# Side-chain substitutions in a nanobody designed against a DUF86 protein

The target was a DUF86 domain-containing protein from Flavobacteriales.

Target sequence: MKHNLGNLERINHILDAIEKIEIITENISMETFNSNMEKYLSVERLLEIIGEAANHISEEVLYDEDNSTPWKLIIGLRNILSHEYFRVDSKTIYQLATKDIVPLKKEILRIKNKLENN

Starting nanobody, numbered sequentially rather than by an antibody scheme: EVQLLESGGGLVQPGGSLRLSCAASGFTDYLLIMSWVRQAPGKGPEWVSGISHDGSSTYYADSVKGRFTISRDNSKNTLYLQMNSLRAEDTAVYYCAKGLRFPSSFLEVYRGQGTLVTVSS

Backbone model:
């Protein structure tokens, strides 16, 4: 039970961060995003938060299906972002935020529903 | 320290071939794939091809599929790009890179100094 409460809290942190990314990137072009340091730095931090939260969810909850590769990638991104900012350009951040994060939202909602109905 | 050193670039006629090499050294996270990224004059970087840590999976941009072959020799820690049927639009500086491959993007973590490929008649 304690693991489920801690897991659910971190799942909600992931969902909240994804929803904030969606707000920041809503109807924004890559060009406008690239020219707005506040936006791409905010999204970068939100991606780091997602990876950090995912890293602290128990494996039996997060990897309950054949789904570990996308989470390992976002956790790996967090390791890079927390260490060095020098290699991640704003075009890459935009693509991560608008395209690659989308399936993770679907997956985290599925996991959340499973834990809440348990 | 991760170091990546490219070689094999040069001048070649259209339809010709070149083989690029990348000598790699230093620490490797198995989640990082090795890739070739190129940058044509006046353009942004373009991911060309990638290969998984163990060599079991290879990936190609549509612009090079069927003409380029990525491979690696883990005993020498060396990455290769065999480029055939070269075209003028393949002219670029080619960089060896290590990074994370997401479905829609490649996040470059390490990059070498590059080797110039010029395709010109």
């Amino acid at each position: 039970m304690k693991h489920n409460l801690g897991n659910l809290e971190r799942i909600n942190h992931i969902l909240d961060a994804i929803e904030k990314i969606e707000i920041i990137t809503e109807n924004i072009s890559m060009e406008t995003f690239n020219s707005n340091m506040e936006k791409y730095l905010s999204v970068e931090r939100l991606l780091e938060i997602i990876g950090e939260a995912a890293n602290h969810i128990s494996e039996e909850v997060l990897y309950d299906e054949d789904n570990s590769t996308p989470w390992k990638l976002i956790i790996g991104l967090r390791n890079i972002l927390s260490h060095e900012y020098f290699r991640v350009d704003s075009k890459t951040i935009y693509q991560l935020a608008t395209k690659d994060i989308v399936p993770l939202k679907k997956e985290i909602l599925r996991i959340k529903n499973k834990l809440e109905n348990n | 320290e991760v170091q990546l050193l490219e070689s094999g670039g040069g001048l070649v006629q259209p339809g010709g071939s070149l083989r690029l090499s990348c000598a790699a050294s230093g620490f490797t996270d198995y989640l990082l794939i090795m890739s070739w990224v190129r940058q044509a004059p006046g353009k942004g970087p373009e991911w060309v091809s990638g290969i998984s840590h163990d060599g079991s999976s290879t990936y190609y941009a549509d612009s090079v599929k069927g003409r380029f072959t990525i491979s690696r020799d883990n005993s020498k820690n060396t990455l290769y790009l065999q480029m055939n049927s070269l075209r003028a639009e393949d002219t670029a500086v080619y960089y060896c890179a290590k990074g994370l491959r997401f479905p829609s993007s490649f996040l470059e973590v390490y990059r070498g100094q590059g080797t110039l490929v010029t395709v010109s008649s």

All structures and changes in binding were computed, not measured.

Variant 1. P103L, in the binder's CDR3, was predicted to weaken binding to the target. Pro103 had only grazed target Asp100, and the leucine variant could not be placed reliably, so contacts did not explain the loss. Proline restricts the backbone and may have helped to shape the loop, or leucine may simply have suited the site poorly. The starting design remained the running best.

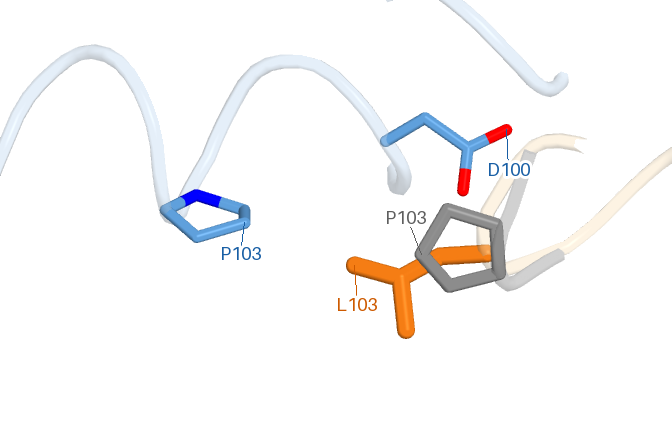
P103L overlaid on the earlier design's pose, with the old side chain in gray, the new one in orange, and the target's Asp100 and its own Pro103 in blue. The close-ups each come from a single predicted structure, whose polar contacts are dashed; some don't hold up in repeat predictions, and the text doesn't count them.

Variant 2. In terms of predicted binding, S104F in CDR3 was a large improvement over the running best. Ser104 had rested against target Lys99 and formed both backbone and side-chain hydrogen bonds to target Asp100. Phenylalanine gave up the side-chain bond, kept the backbone bond and packed against both residues. Covering the aliphatic parts of these charged residues with a broad ring was probably worth more than the hydroxyl's bond, for which water competes. S104F was carried forward.

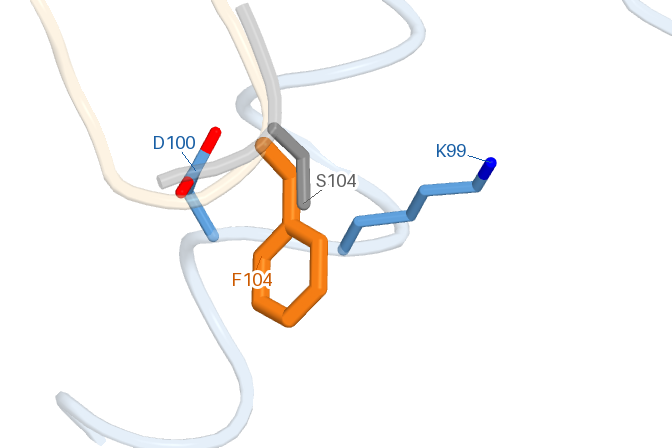
S104F beside target Lys99 and Asp100.

Variant 3. Modelled binding after V109L in CDR3 was much weaker. Val109 had lain against Ile80 on a target helix, whereas no dependable binding geometry emerged with leucine. Both side chains are hydrophobic, which suggested a problem of shape: leucine reaches farther and branches one carbon later, and it may have crowded the site. Val109 was retained.

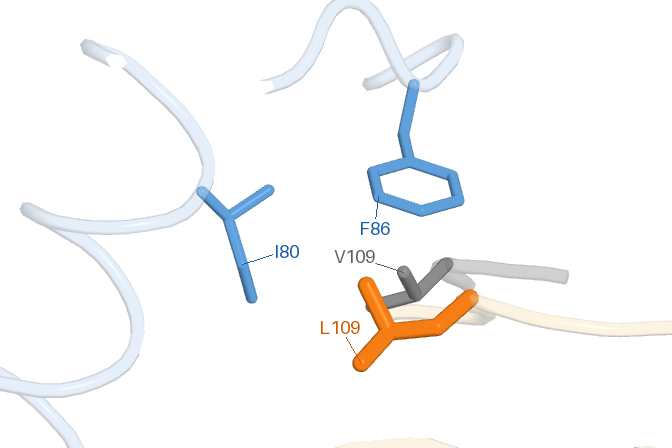
V109L beside target Ile80 and Phe86.

Variant 4. The predicted grip of the F104N variant on the target loosened. Like phenylalanine, asparagine at this CDR3 position contacted target Lys99 and Asp100 and kept the backbone hydrogen bond to the latter. It also added a side-chain bond to the same aspartate. As with serine, a polar bond apparently could not make up for the missing aromatic surface, and Phe104 stayed.

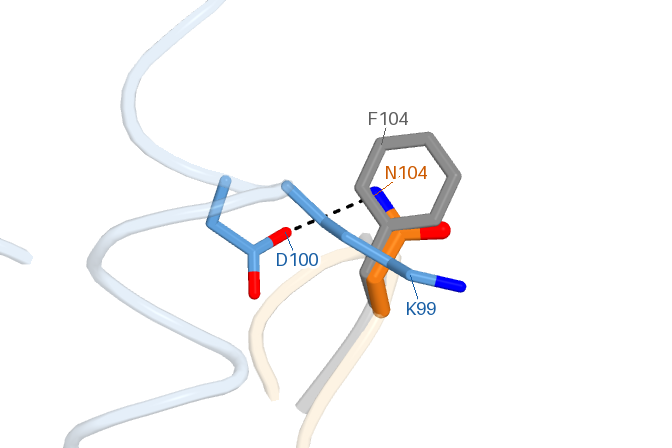
F104N with target Lys99 and Asp100.

Variant 5. Owing to F104R, the complex was predicted to weaken greatly. Phe104 had covered target Lys99 and Asp100, but the arginine variant had no trustworthy placement from which to read new contacts. Although arginine can pair with aspartate, here it would also have brought a positive charge near the lysine and removed the ring, either of which could have been costly. The substitution was discarded.

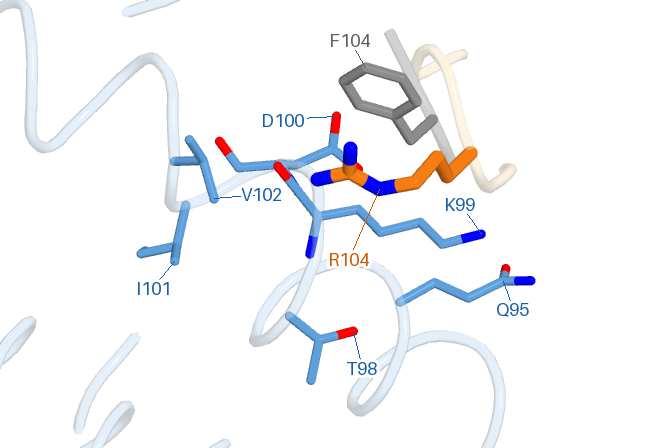
F104R overlaid on the earlier design's pose, among target residues including Gln95, Lys99 and Asp100.

Variant 6. L107V, also in CDR3, strengthened predicted binding to the target. Leu107 had contacted target Leu77, Ile80, Val88 and Thr92. Valine kept Leu77 and Val88, released Ile80 and Thr92, and gained Leu96. The shorter, β-branched side chain may have sat more comfortably among these hydrophobic helix and loop residues, so that fit mattered more than bulk. L107V joined S104F in the running best.

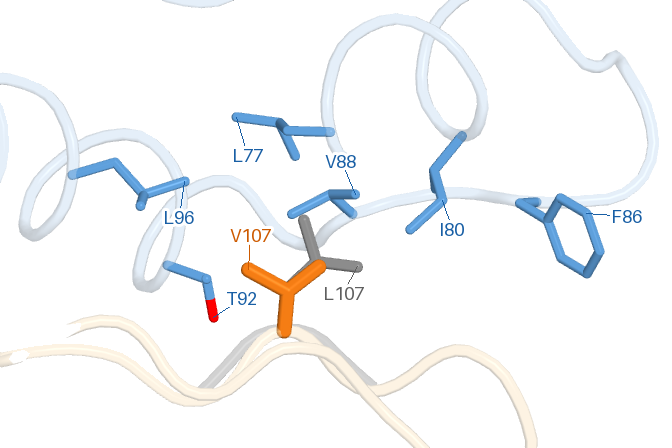
L107V among target Leu77, Ile80, Phe86, Val88, Thr92 and Leu96.

Variant 7. In terms of computed binding, P103R was a large step backward from the running best. The binder's proline had made only marginal contact with target Asp100, and the position of the arginine variant on the target was uncertain. Lost packing therefore offered little explanation, although a long, charged side chain might have disturbed the adjoining stretch of CDR3. Proline was kept.

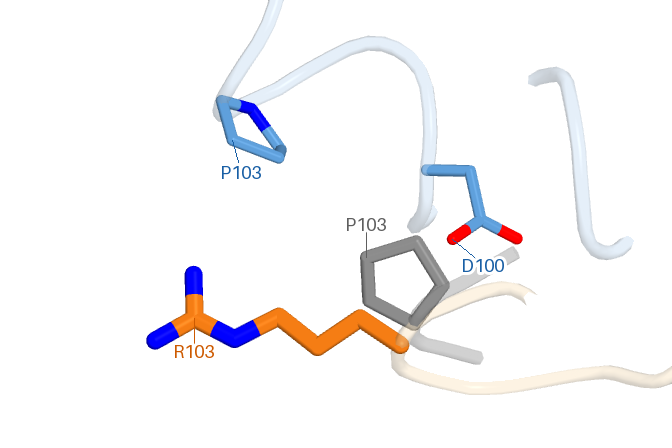
P103R overlaid on the earlier design's pose, near the target's Asp100 and Pro103.

Variant 8. Predicted binding after the paired CDR3 substitutions S105A/F106S was far weaker. Ser105 had touched target Leu96 and hydrogen-bonded to target Asp100 through both backbone and side chain, while Phe106 had merely brushed target Thr92. The variant yielded no reliable model of the complex. Loss of the serine hydroxyl was a plausible cause, but the phenylalanine might have supported the loop, and the effects could not be separated. Neither substitution was kept.

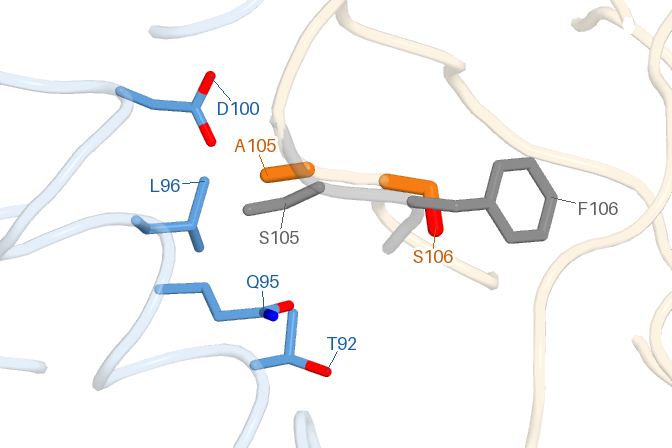
S105A/F106S overlaid on the earlier design's pose, with target Thr92, Gln95, Leu96 and Asp100.

Variant 9. The modelled grip of the L31M variant, altered in CDR1, neither tightened nor loosened appreciably. Leu31 had leaned on target Lys72, and methionine leaned instead on Leu73, the next residue of that helix. One modest contact seemed to have been exchanged for another of similar value. The running best kept Leu31.

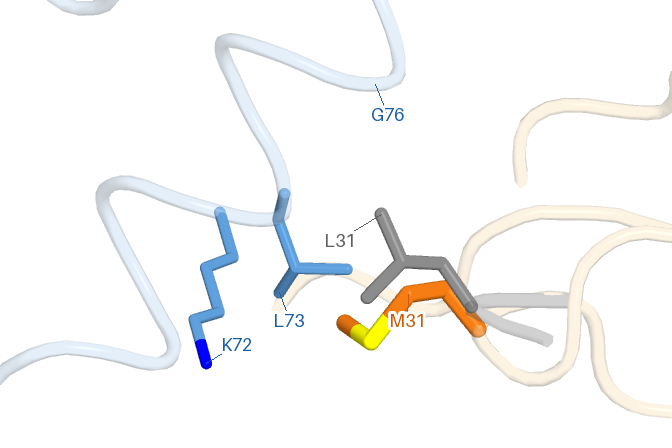
L31M beside target Lys72, Leu73 and Gly76.

Variant 10. Owing to S105D in CDR3, the modelled complex weakened sharply. Serine had lain against target Leu96 and offered its hydroxyl to target Asp100, but the contacts of the new aspartate could not be established. An ionized carboxylate cannot donate a hydrogen bond and repels another carboxylate, so the substitution probably turned a favorable pairing into an unfavorable one. It was not adopted.

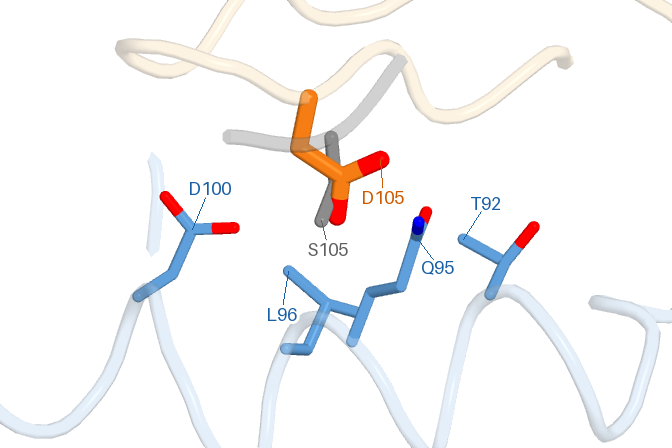
S105D overlaid on the earlier design's pose, near target Thr92, Gln95, Leu96 and Asp100.

Variant 11. V109G was predicted to weaken binding to the target severely. In the running best, this CDR3 valine contacted target Ile80 and Phe86, whereas the glycine variant could not be positioned with any certainty. Glycine removes the side chain and frees the backbone, and both effects may have contributed. Together with V109L, the result suggested a narrow size preference at this position, and valine again stayed.

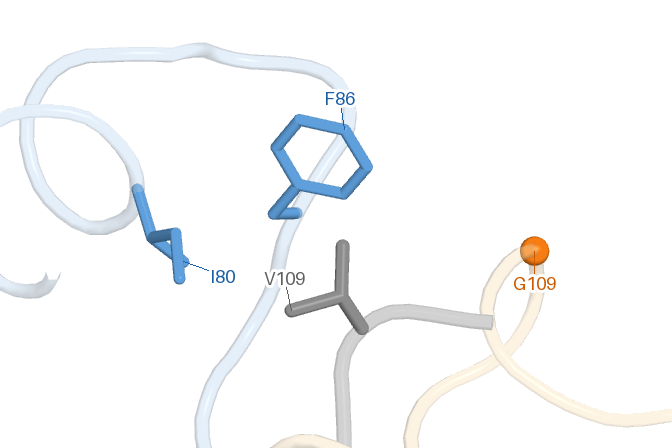
V109G overlaid on the earlier design's pose, with target Ile80 and Phe86.

Variant 12. In predicted binding, S105K fell far behind the running best. Serine's contact with target Leu96 and its bonds to target Asp100 gave way to a model too uncertain to interpret. Lysine offered a charge complementary to the aspartate, but it was probably too long for a place where a short hydroxyl already reached its partner. With both charges disfavored, size and hydrogen-bond geometry seemed to govern this CDR3 position. Ser105 was retained.

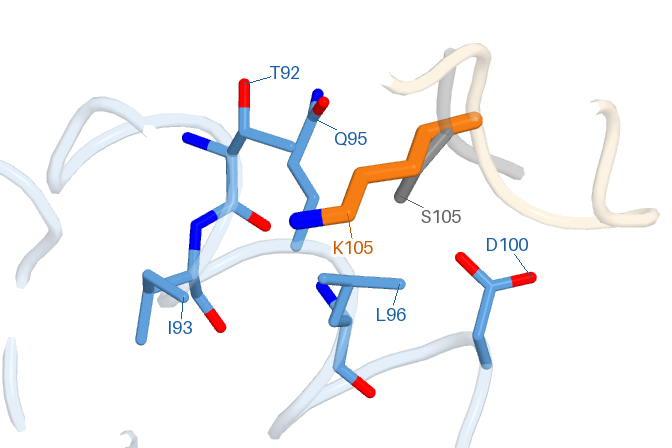
S105K overlaid on the earlier design's pose, among target Thr92, Ile93, Gln95, Leu96 and Asp100.

Variant 13. Binding after F104K was computed to be much weaker. The CDR3 phenylalanine had lain across target Lys99 and Asp100, and no convincing bound arrangement was found with lysine. Both basic replacements thus fared worse than neutral asparagine. That pattern was consistent with repulsion from target Lys99 adding to the cost of losing the ring. The running best was unchanged.

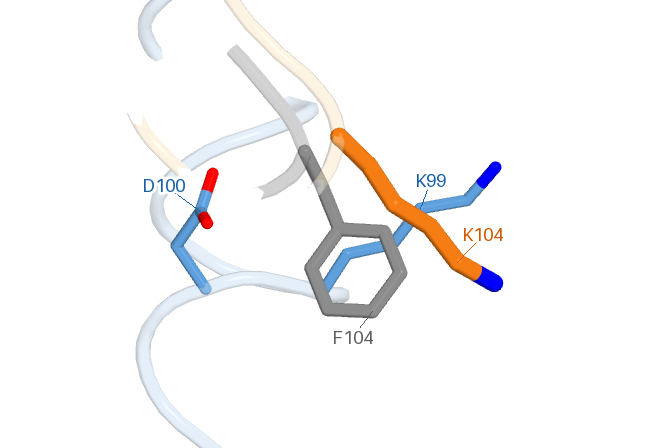
F104K overlaid on the earlier design's pose, beside target Lys99 and Asp100.

Variant 14. The predicted grip of the F102M/F104W variant loosened greatly. In CDR3, Phe102 had nestled among target Leu73, Ile74, Leu77, Leu96 and Asp100, with Phe104 against target Lys99 and Asp100. Neither new side chain could be assigned dependable contacts. Flexible methionine may have filled the first site poorly, or tryptophan may have been too large for the second, but the pair did not reveal which mattered. Both were discarded.

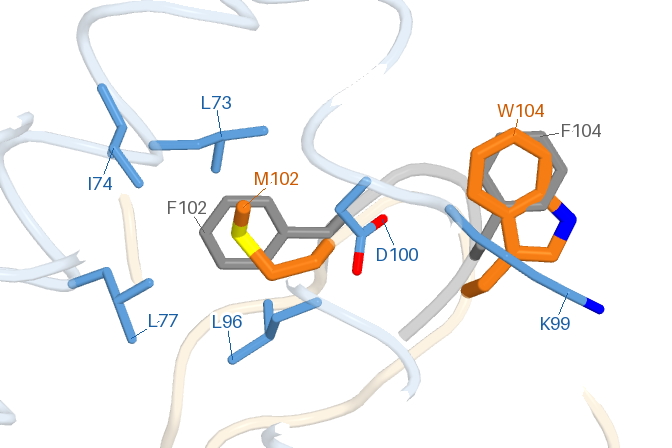
F102M/F104W with target Leu73, Ile74, Leu77, Leu96, Lys99 and Asp100.

Variant 15. Owing to F102W, the complex was expected to weaken greatly. Tryptophan contacted the same target residues as the CDR3 phenylalanine, namely Leu73, Ile74, Leu77, Leu96 and Asp100, so the contacts did not account for the result. A larger ring can keep the same neighbors while fitting among them less well, and the indole may have strained this largely hydrophobic site. Phe102 stayed.

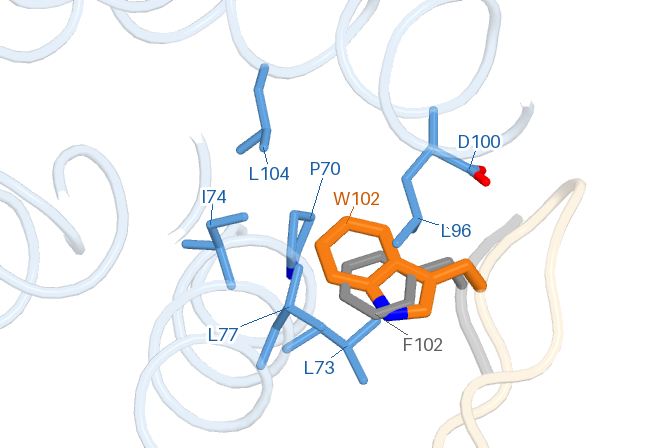
F102W among target residues including Leu73, Ile74, Leu77, Leu96 and Asp100.

Variant 16. L31I/R101K, in CDR1 and CDR3 respectively, was predicted to strengthen binding to the target. Ile31 kept leucine's contact with target Lys72 and also reached target Leu73. Lys101, like the arginine before it, only skimmed that leucine, and elsewhere binder Val107 lost its contact with target Leu96. Broader packing by isoleucine was a possible explanation, but neither substitution was tested alone, so the gain belonged to the pair. Both were carried forward.

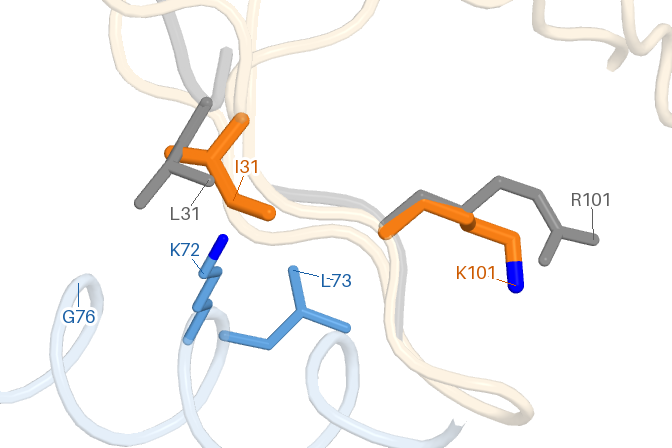
L31I/R101K near target Lys72, Leu73 and Gly76.

Variant 17. In terms of predicted binding, P103Q was neither a clear gain nor a clear loss relative to the running best. Where the CDR3 proline had scarcely met target Asp100, glutamine formed a backbone hydrogen bond to it. Replacing proline frees a backbone NH, and the new bond may have offset the loss of rigidity. Proline was evidently not essential in this design, although the running best kept it.

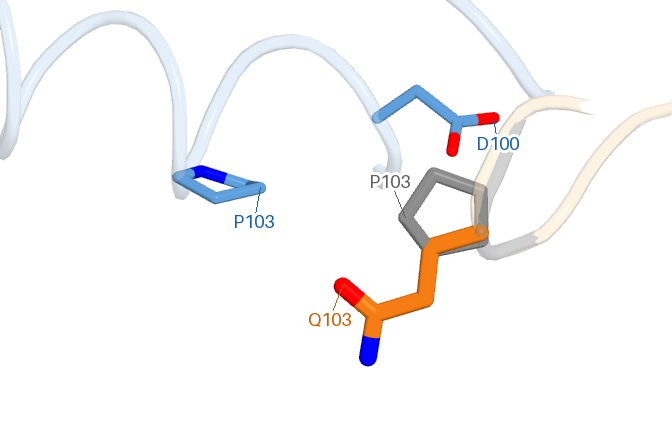
P103Q beside the target's Asp100 and Pro103.

Variant 18. Modelled binding after F102Y/P103L in CDR3 was weaker. Tyr102 kept the contacts with target Leu73, Ile74, Leu96 and Asp100 and added a hydrogen bond to the Leu73 backbone, but it lost target Leu77. Leu103 replaced proline's glancing contact with a backbone hydrogen bond to target Asp100. The tyrosine hydroxyl may have drawn the ring out of position, but P103L had been unfavorable alone in the starting design, so tyrosine could not be singled out. The pair was not kept.

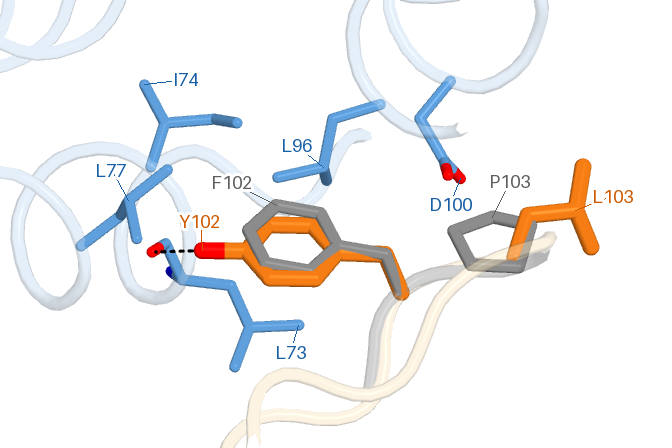
F102Y/P103L with target Leu73, Ile74, Leu77, Leu96 and Asp100.

The best design overall was variant 16, which carried L31I/R101K/S104F/L107V. Its interface was modelled with confidence, and its predicted binding was far better than that of the starting design.

Final sequence: EVQLLESGGGLVQPGGSLRLSCAASGFTDYILIMSWVRQAPGKGPEWVSGISHDGSSTYYADSVKGRFTISRDNSKNTLYLQMNSLRAEDTAVYYCAKGLKFPFSFVEVYRGQGTLVTVSS

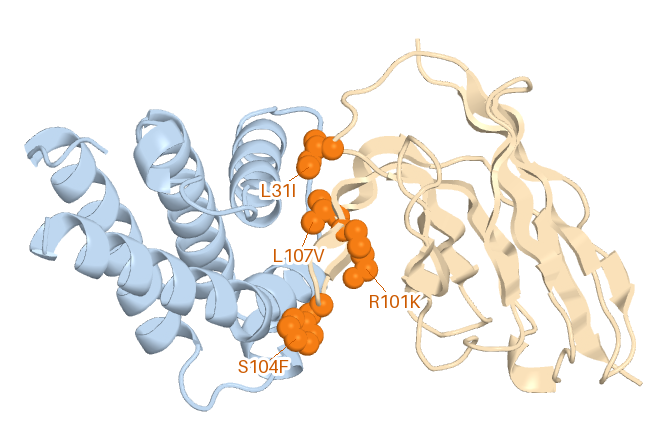
The whole final complex, with the target in pale blue, the binder in pale orange and the side chains that differ from the start as orange spheres.

The predictions favored a binder whose CDR3 laid closely fitted hydrophobic side chains against the target's helices. Binder Phe102 occupied the site lined by target Leu73, Ile74, Leu77 and Leu96, while binder Leu100, which was never varied, covered target Leu73, Gly76, Leu77 and Ile80. Compact valines were preferred at binder position 107, against target Leu77 and Val88, and at position 109, against target Ile80. Around target Lys99 and Asp100, the favored arrangement was phenylalanine at binder position 104 for packing and serine at 105 for its short hydroxyl, with both backbones bonded to the aspartate. In CDR1, position 31 accepted several nonpolar side chains, and isoleucine did best in combination with Lys101.

The predictions disfavored tryptophan at binder position 102, leucine or arginine at 103, polar and especially basic residues at 104, either charge at 105, and leucine or glycine at 109. Across the series, they appeared to reward fit more consistently than added bulk, an extra hydrogen bond or a positive charge placed near target Asp100.